Q: What surface of the target does this binder cover?

A: Mostly loops, with a mix of nonpolar and charged side chains, on a SAM-dependent methyltransferase from Bacteroidota, or possibly one domain of it. The helical minibinder meets them mainly with its first and fourth helices. The structures are computed, not measured, as is every verdict on whether a swap helps, hurts or preserves binding.

Q: These are the starting sequences.

Target: MSQLPKASLKLFPCTIGGEINYSIPEGVKMEILECRNFIVENERTARRFLKALDRNFPLEETQMSLLNKHSREQEIPLMLKALEQGNDVGILSESGCPAVGDPGALVVAMAHKKGYQVKPFTGPSSFLLALMASGLNGQQFAFHGYLPVQENEKIKSLKYLENESKAKNQTQLFMETPYRNIKFLAFILKTLNPSTFLCVASNLSCEDEYVRTMTVQDWRKTELPDIHKKPTVFLLQS

Binder: SNYLAELFYRFYEQVFSSYDEIVAAFAAFLRSRGEDRLAKLYERSAGKNEEAVEDFLEEYEDDVEELFIDFIDEQQ

Backbone model:
Amino acid sequence: MSQLPKASLKLFPCTIGGEINYSIPEGVKMEILECRNFIVENERTARRFLKALDRNFPLEETQMSLLNKHSREQEIPLMLKALEQGNDVGILSESGCPAVGDPGALVVAMAHKKGYQVKPFTGPSSFLLALMASGLNGQQFAFHGYLPVQENEKIKSLKYLENESKAKNQTQLFMETPYRNIKFLAFILKTLNPSTFLCVASNLSCEDEYVRTMTVQDWRKTELPDIHKKPTVFLLQS
Amino acid sequence: SNYLAELFYRFYEQVFSSYDEIVAAFAAFLRSRGEDRLAKLYERSAGKNEEAVEDFLEEYEDDVEELFIDFIDEQQ
Repeated sequence: MSQLPKASLKLFPCTIGGEINYSIPEGVKMEILECRNFIVENERTARRFLKALDRNFPLEETQMSLLNKHSREQEIPLMLKALEQGNDVGILSESGCPAVGDPGALVVAMAHKKGYQVKPFTGPSSFLLALMASGLNGQQFAFHGYLPVQENEKIKSLKYLENESKAKNQTQLFMETPYRNIKFLAFILKTLNPSTFLCVASNLSCEDEYVRTMTVQDWRKTELPDIHKKPTVFLLQS
Repeated sequence: SNYLAELFYRFYEQVFSSYDEIVAAFAAFLRSRGEDRLAKLYERSAGKNEEAVEDFLEEYEDDVEELFIDFIDEQQ
């Protein structure tokens, strides 16, 4: 305990679409702005975020390590090198909470393995906001991220999630890329049982936020929301 | 936003055996739709690195999005 590095791996939430001053607590903002070493998925996005927090943020004094789907596990210890030198390292996501549905979890696992302290910070999470607003079971739930792209595998996945929801009294959360949301919603309504509850939670924290839960049968009778190109979380409970 | 790039790589990982296969397949698809200019730009980006492909998909999003969705649908 007394021999652990004082520096920490800090997990910084990013906005999901709302106003930055309302989405990121002031204390978290101060911690972000004191950090000079970041692990990011996209440097342009990260620079934009940091400048949105403070337009005078000293980017020239800031080091960024790129972590994406092309990064190798052998590269991760190098991203944590600043911790060995007593300097904090922050993880930024593309939106919301880092290490949840992104490659940041590998870095967090390595930090634990090496005995570094890990500090999560408060901020927005689209799937937790969607669950809060859904009226579905919030005590047992599973977040699946994206379902398969191929249609027959997607059918199998949807039916599996519906069956698991019924068997476990468990809310199932999943997503599609915004470009495919309209087609995906129509596909869900064609595939699922009429009695299954479906929540559509779109553009959370934005002015055009939409959240609605009803049965698949009722959805089939309802004019569908405009969710094209909008980040959307889908939730089902059977 | 890199959502189109994310869809591209999810589809690539699930359907194709290699990166060269999806590059060739989607370029051929673009040409089959009369989009020779987009096909050339896409191939040039693919020849550099994956970040260049992501930049291409973001820059030409409006031109490429529907074509890529149609491409996915033809593989089903």

Each mutant is compared with the parent, the best design so far. What happens with glutamate in place of the binder's Arg10, aspartate in place of Phe11, alanine in place of Glu50 and glutamine in place of Glu54?

A: Predicted affinity falls, and the mutant cannot be placed reliably. In the parent, Arg10 forms a salt bridge with target Glu176, hydrogen-bonds to the Leu147 backbone and lies against Tyr146 and Val149. Binder Phe11 also covers that valine, while Glu50 and Glu54 engage target His70 and Lys69. Two new acids beside a nonpolar spot may be costly, but no swap is isolated.

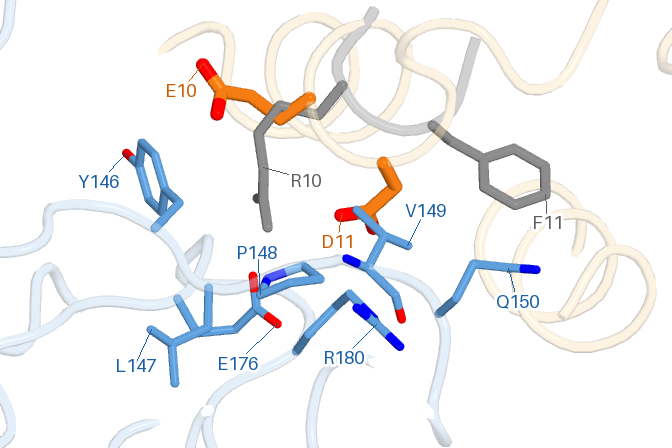
Glutamate in place of Arg10 and aspartate in place of Phe11, laid onto the parent's pose near target Tyr146, Val149 and Glu176, with old side chains gray, new ones orange and target residues blue. Throughout, dashed lines are the polar contacts of just the one model drawn; only those that persist from model to model count as bonds in the text.

Q: And methionine in place of Glu61, with tyrosine in place of Asp73?

A: The pair is predicted to impair binding, leaving the pose uncertain. Binder Glu61 hydrogen-bonds to target Tyr179, and binder Asp73 pairs with target Lys183. Neither replacement keeps the carboxylate, so either could be responsible.

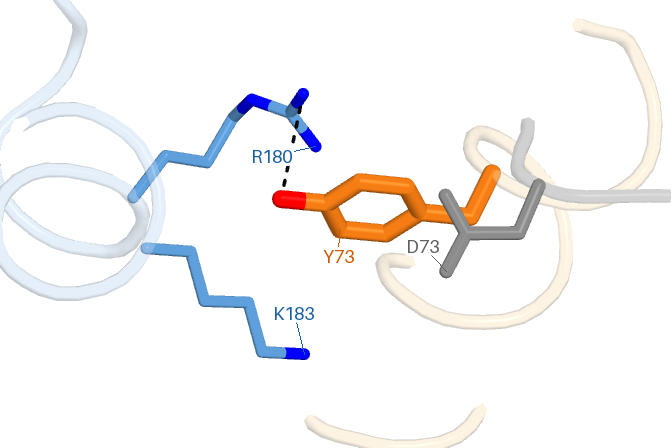
Tyrosine in place of Asp73, with target Arg180 and Lys183.

Q: What about phenylalanine in place of Tyr9, tyrosine in place of Arg10, isoleucine in place of Gln14 and arginine in place of Glu58?

A: Predicted affinity decreases, with no dependable pose. The binder gives up Arg10's charge and the Gln14 amide, which hydrogen-bonds to the backbone of target Val149. Those seem likelier causes than changing Tyr9, which leans on target Lys69, or Glu58, which only grazes target Arg44.

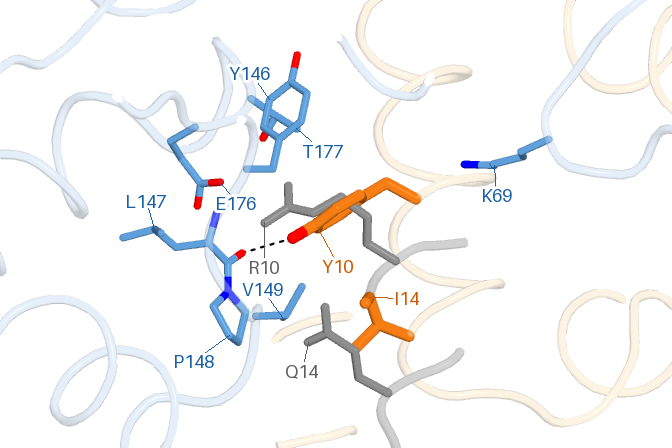
Tyrosine in place of Arg10 and isoleucine in place of Gln14, near target Tyr146, Val149 and Glu176.

Q: How does the binder fare with methionine in place of Tyr3, valine in place of Glu54, phenylalanine in place of Glu61 and glutamate in place of Gln75?

A: Predicted affinity falls, and the arrangement is unclear. The parent's Tyr3 ring sits against target Pro178, Tyr179 and Pro231, a surface that flexible methionine may fit less well. However, the acids facing target Lys69 and Tyr179 go too, so blame cannot be assigned. Binder Gln75 merely brushes target Gln150.

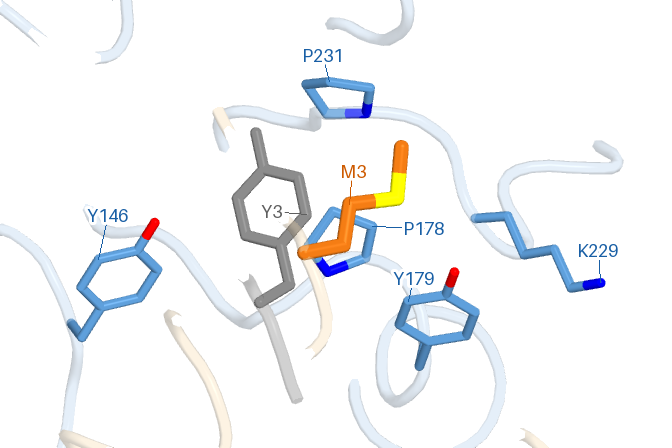
Methionine in place of Tyr3, beside target Pro178, Tyr179 and Pro231.

Q: What does glycine in place of Leu7 do alone?

A: It is predicted to impair binding, and no trustworthy pose emerges. This leucine in the binder's first helix nestles among target Val149, Thr177 and Arg180. Glycine probably leaves a gap and may also loosen the helix.

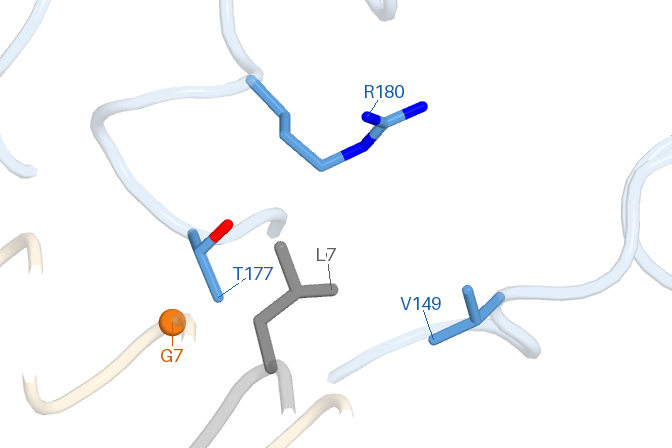
Glycine in place of Leu7, facing target Val149, Thr177 and Arg180.

Q: And lysine in place of Arg10?

A: Predicted affinity decreases, and the pose is in doubt. Lysine keeps the positive charge, so charge alone seems insufficient. Arginine's longer side chain and flat, branched tip probably let it lie against target Tyr146 while reaching the Leu147 backbone and Glu176.

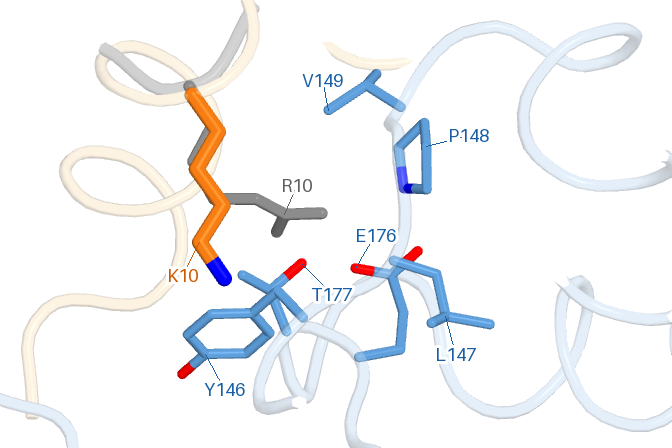
Lysine in place of Arg10, laid onto the parent's pose near target Tyr146, Leu147 and Glu176.

Q: What comes of phenylalanine in place of Tyr9 with lysine in place of Glu51?

A: Predicted affinity rises, making this mutant the parent. Binder Phe9 rests on target Lys69 as the tyrosine did, and position 51 shifts from grazing target Leu66 to grazing His70. Binder Arg10 gains a hydrogen bond to target Thr177. That may help, but the contacts do not show which swap matters.

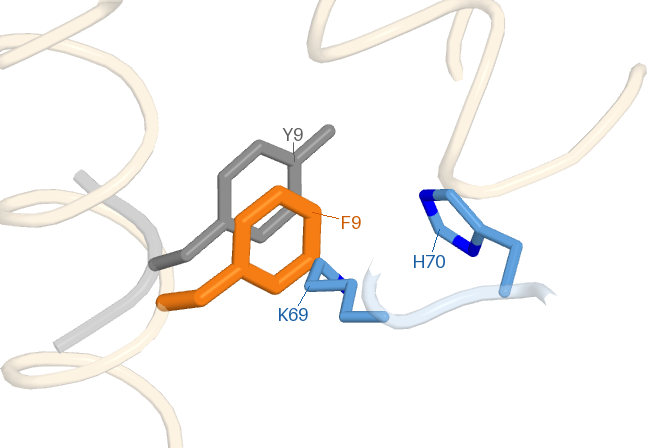
Phenylalanine in place of Tyr9, with target Lys69 and His70.

Q: How about histidine in place of Glu54?

A: This is predicted to improve binding and is carried forward. The binder's glutamate had a salt bridge to target Lys69 and a hydrogen bond to His70, whereas histidine makes no lasting contact. The contacts do not explain the gain, though exposed salt bridges often contribute little because water competes for both partners.

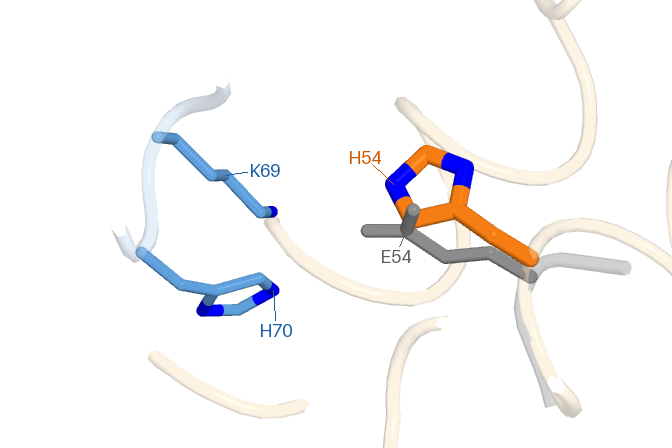
Histidine in place of Glu54, with target Lys69 and His70.

Q: What follows from threonine in place of Asn2?

A: Predicted affinity falls. Near the binder's N-terminus, threonine settles against target Glu94, which asparagine only skimmed, but binder Glu50 stops resting on target His70. The contacts offer no clear cause, and a closer touch evidently need not help.

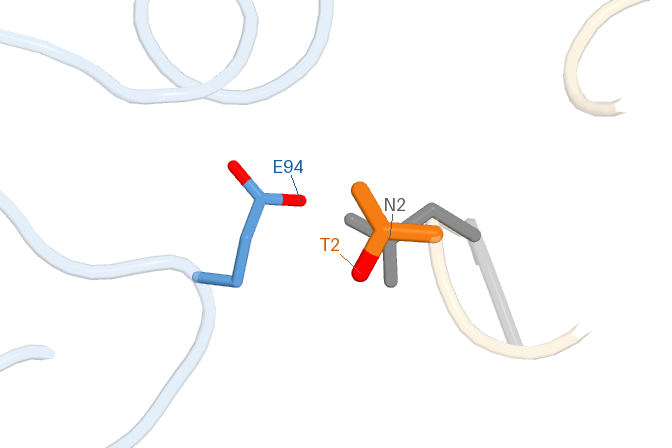
Threonine in place of Asn2, beside target Glu94.

Q: And valine in place of Phe11, with leucine in place of Glu61?

A: Together they are predicted to impair binding. Binder Val11 still meets target Val149, but binder Leu7 and Ile72 lose it, and Gln76 comes off target Gln150. Leucine at 61 cannot keep the hydrogen bond to target Tyr179 and hardly reaches the ring. Binder Arg10 gains a salt bridge to target Glu176 but sits near the like-charged Arg180. Looser packing and the missing hydrogen bond could both contribute.

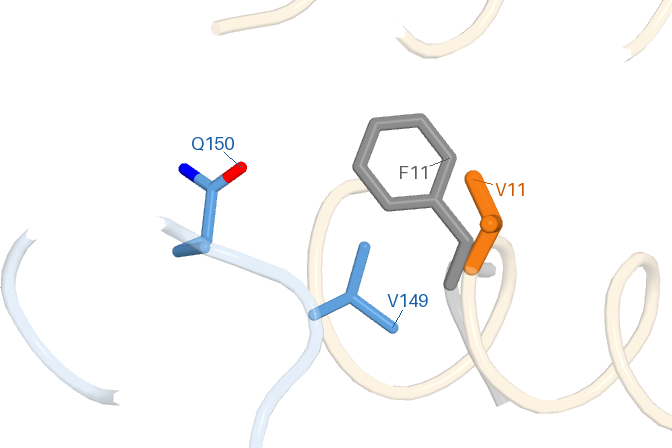
Valine in place of Phe11, near target Val149 and Gln150.

Q: What about aspartate in place of Glu6, glutamate in place of Gln14, lysine in place of Glu50 and glycine in place of Glu65?

A: Predicted affinity increases, and all four pass into the parent. Binder Glu14 keeps the hydrogen bond to the target's Val149 backbone, adds one to the Gln150 backbone and lies against Pro148. A carboxylate suits backbone NH groups, so this is a plausible source of the gain, though unproven. Binder Asp6, like the glutamate before it, makes only glancing contact. Lys50 gives up a hydrogen bond to target His70, and Gly65 gives up contact with target Tyr179 and a salt bridge to Lys229.

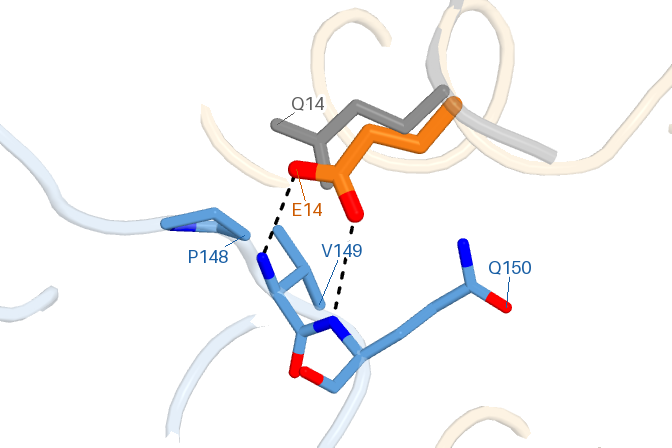
Glutamate in place of Gln14, against target Pro148, Val149 and Gln150.

Q: What happens with tyrosine in place of that Glu14?

A: Predicted affinity falls sharply, and the binder has no convincing placement. A bulky ring presumably cannot reproduce glutamate's two hydrogen bonds to the backbone of target Val149 and Gln150, and it may crowd the loop.

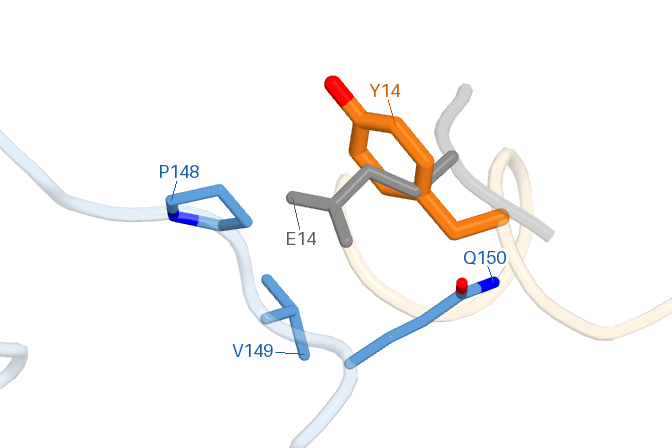
Tyrosine in place of Glu14, with target Pro148, Val149 and Gln150.

Q: And serine in place of Ile69?

A: Predicted affinity rises, so serine stays. In the binder's fourth helix, isoleucine lay against target Tyr179 and Arg180. Serine leaves the tyrosine but hydrogen-bonds to the arginine through both side chain and backbone. Binder Glu66 also gains a hydrogen bond to target His228 and a salt bridge to Lys229. The smaller, polar residue may let this helix settle against the basic patch.

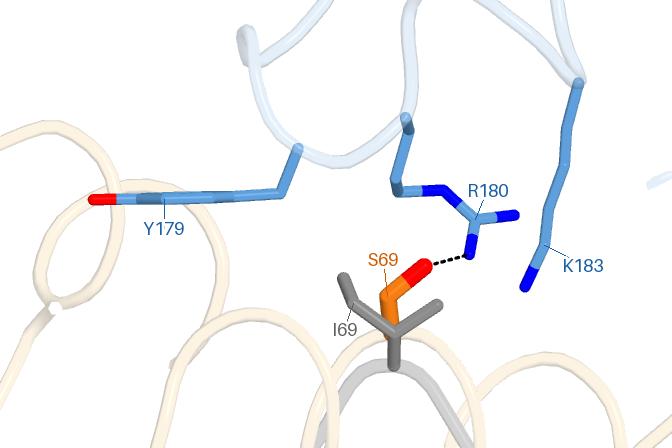
Serine in place of Ile69, near target Tyr179, Arg180 and Lys183.

Q: How does the mutant fare with glutamine in place of Glu61, leucine in place of Glu66, threonine in place of Asp70 and tyrosine in place of Asp73?

A: Predicted affinity decreases greatly, without a reliable pose. In the parent, Glu61 engages target Tyr179 and Glu66 engages His228 and Lys229. Both binder aspartates pair with target Lys183, and Asp73 with Arg180 too. Stripping four acids from this face probably destroys its charge match, though their individual shares are unknown.

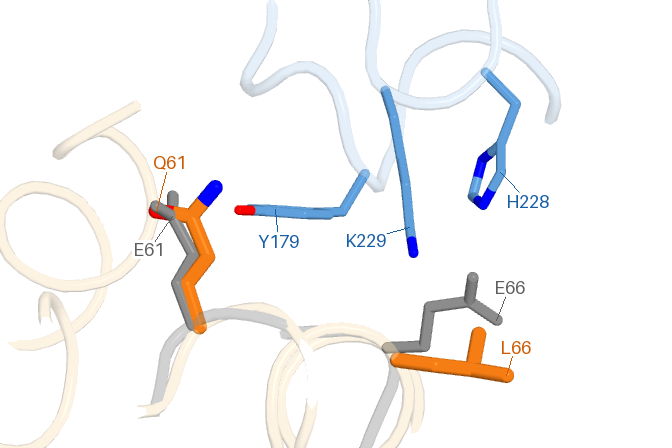
Leucine in place of Glu66 and glutamine in place of Glu61, laid onto the parent's pose near target Tyr179, His228 and Lys229.

Q: What does aspartate in place of Glu59 do?

A: Predicted affinity is about unchanged, and the parent stands. The binder's glutamate had no stable partner. Aspartate finds a salt bridge to target Arg44, but binder Glu66 loses its bridge to target Lys229, so the effects may cancel.

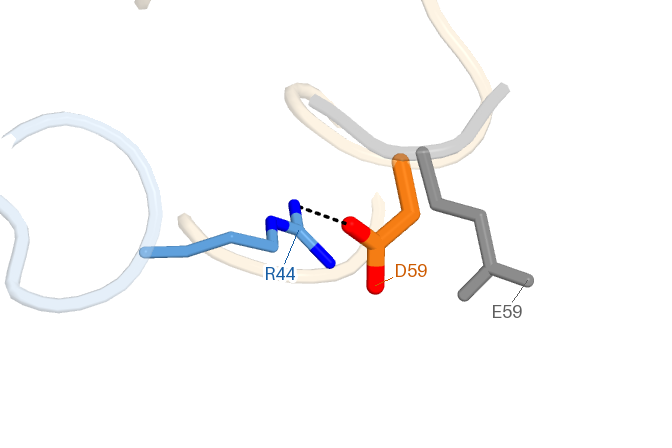
Aspartate in place of Glu59, with target Arg44.

Q: And asparagine in place of Asp36?

A: Predicted affinity holds roughly level, and the swap is not kept. Neither residue maintains target contact from the binder's third helix. Binder Glu66 loses some packing against target Lys229, apparently at little cost.

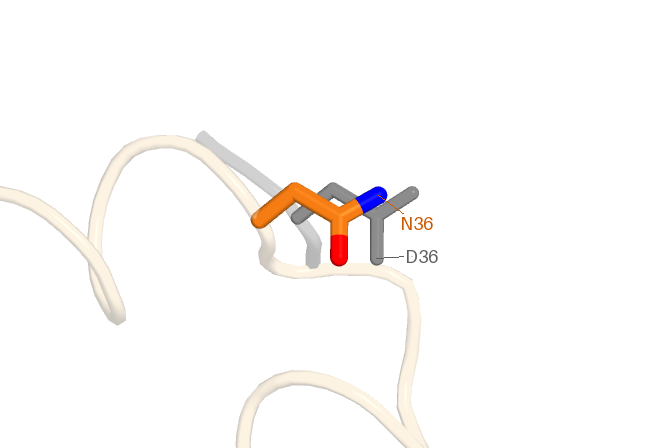
Asparagine in place of Asp36, with no target residue close enough to draw.

Q: What about alanine in place of Asn2, aspartate in place of Leu4, glutamate in place of Asp55 and histidine in place of Glu61?

A: The combination is predicted to impair binding. Binder Ala2 and Asp4 sit closer to target Glu94 and Tyr179 respectively, and position 55 remains out of contact. His61 bonds to that tyrosine through its backbone, without glutamate's side-chain contacts. Binder Arg10 trades its hydrogen bond to target Thr177 for one to the Leu147 backbone, and binder Glu66 leaves target Lys229 for Tyr179. The polar losses may outweigh the new packing, but no single swap can be blamed.

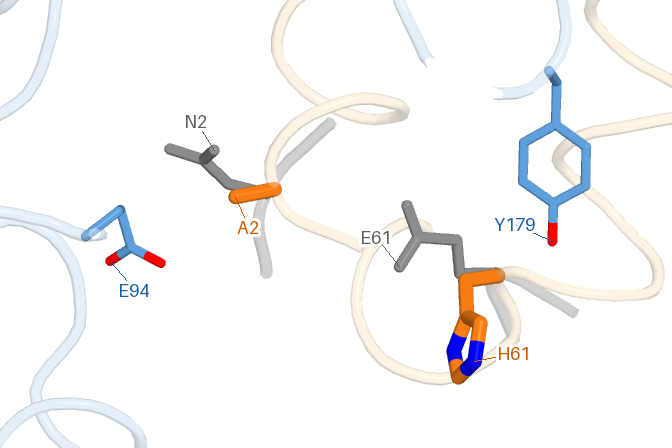
Histidine in place of Glu61 and alanine in place of Asn2, with target Tyr179 and Glu94.

Q: Which design is best overall?

A: The parent that gained serine in place of Ile69. It also carries Asp6, Phe9, Glu14, Lys50, Lys51, His54 and Gly65. Its predicted affinity is far above the starting design's, and its interface is modelled with confidence.

Final binder: SNYLADLFFRFYEEVFSSYDEIVAAFAAFLRSRGEDRLAKLYERSAGKNKKAVHDFLEEYEDDVGELFSDFIDEQQ

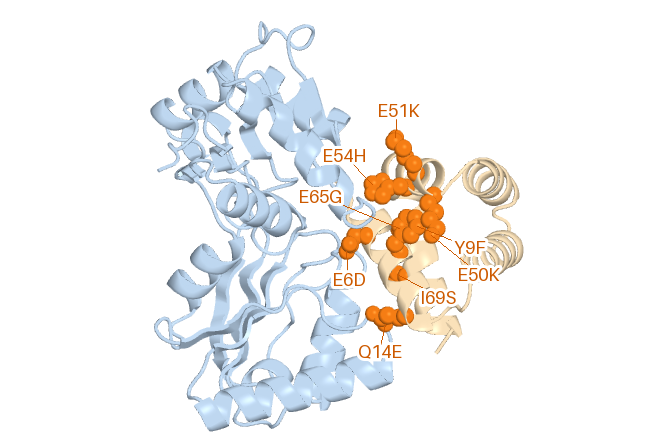
The final complex, with the target pale blue, the binder pale orange and side chains that differ from the start as orange spheres.

Q: So what does this target want from a binder?

A: The predictions favor nonpolar cover for target Val149, supplied by binder Leu7, Phe11 and Ile72, with binder Tyr3 against target Pro178. They favor arginine at binder position 10, on target Tyr146 and bonded to Thr177, and a hydrogen-bond acceptor such as glutamate at 14 for the target's loop backbone. Single swaps argue against glycine at 7, lysine at 10 and tyrosine at 14.

On the fourth helix, they favor small, polar serine at 69 facing target Arg180, with acids at binder positions 66, 70 and 73 for target Lys229, Lys183 and Arg180. Glutamate at 61 also looks worth keeping for target Tyr179, although these acids are only ever replaced alongside other swaps. Not every salt bridge deserves protection, since binder position 54 does better as histidine without one. What the predictions discourage is stripping the acidic face or disturbing the close fit along the target's Val149 loop.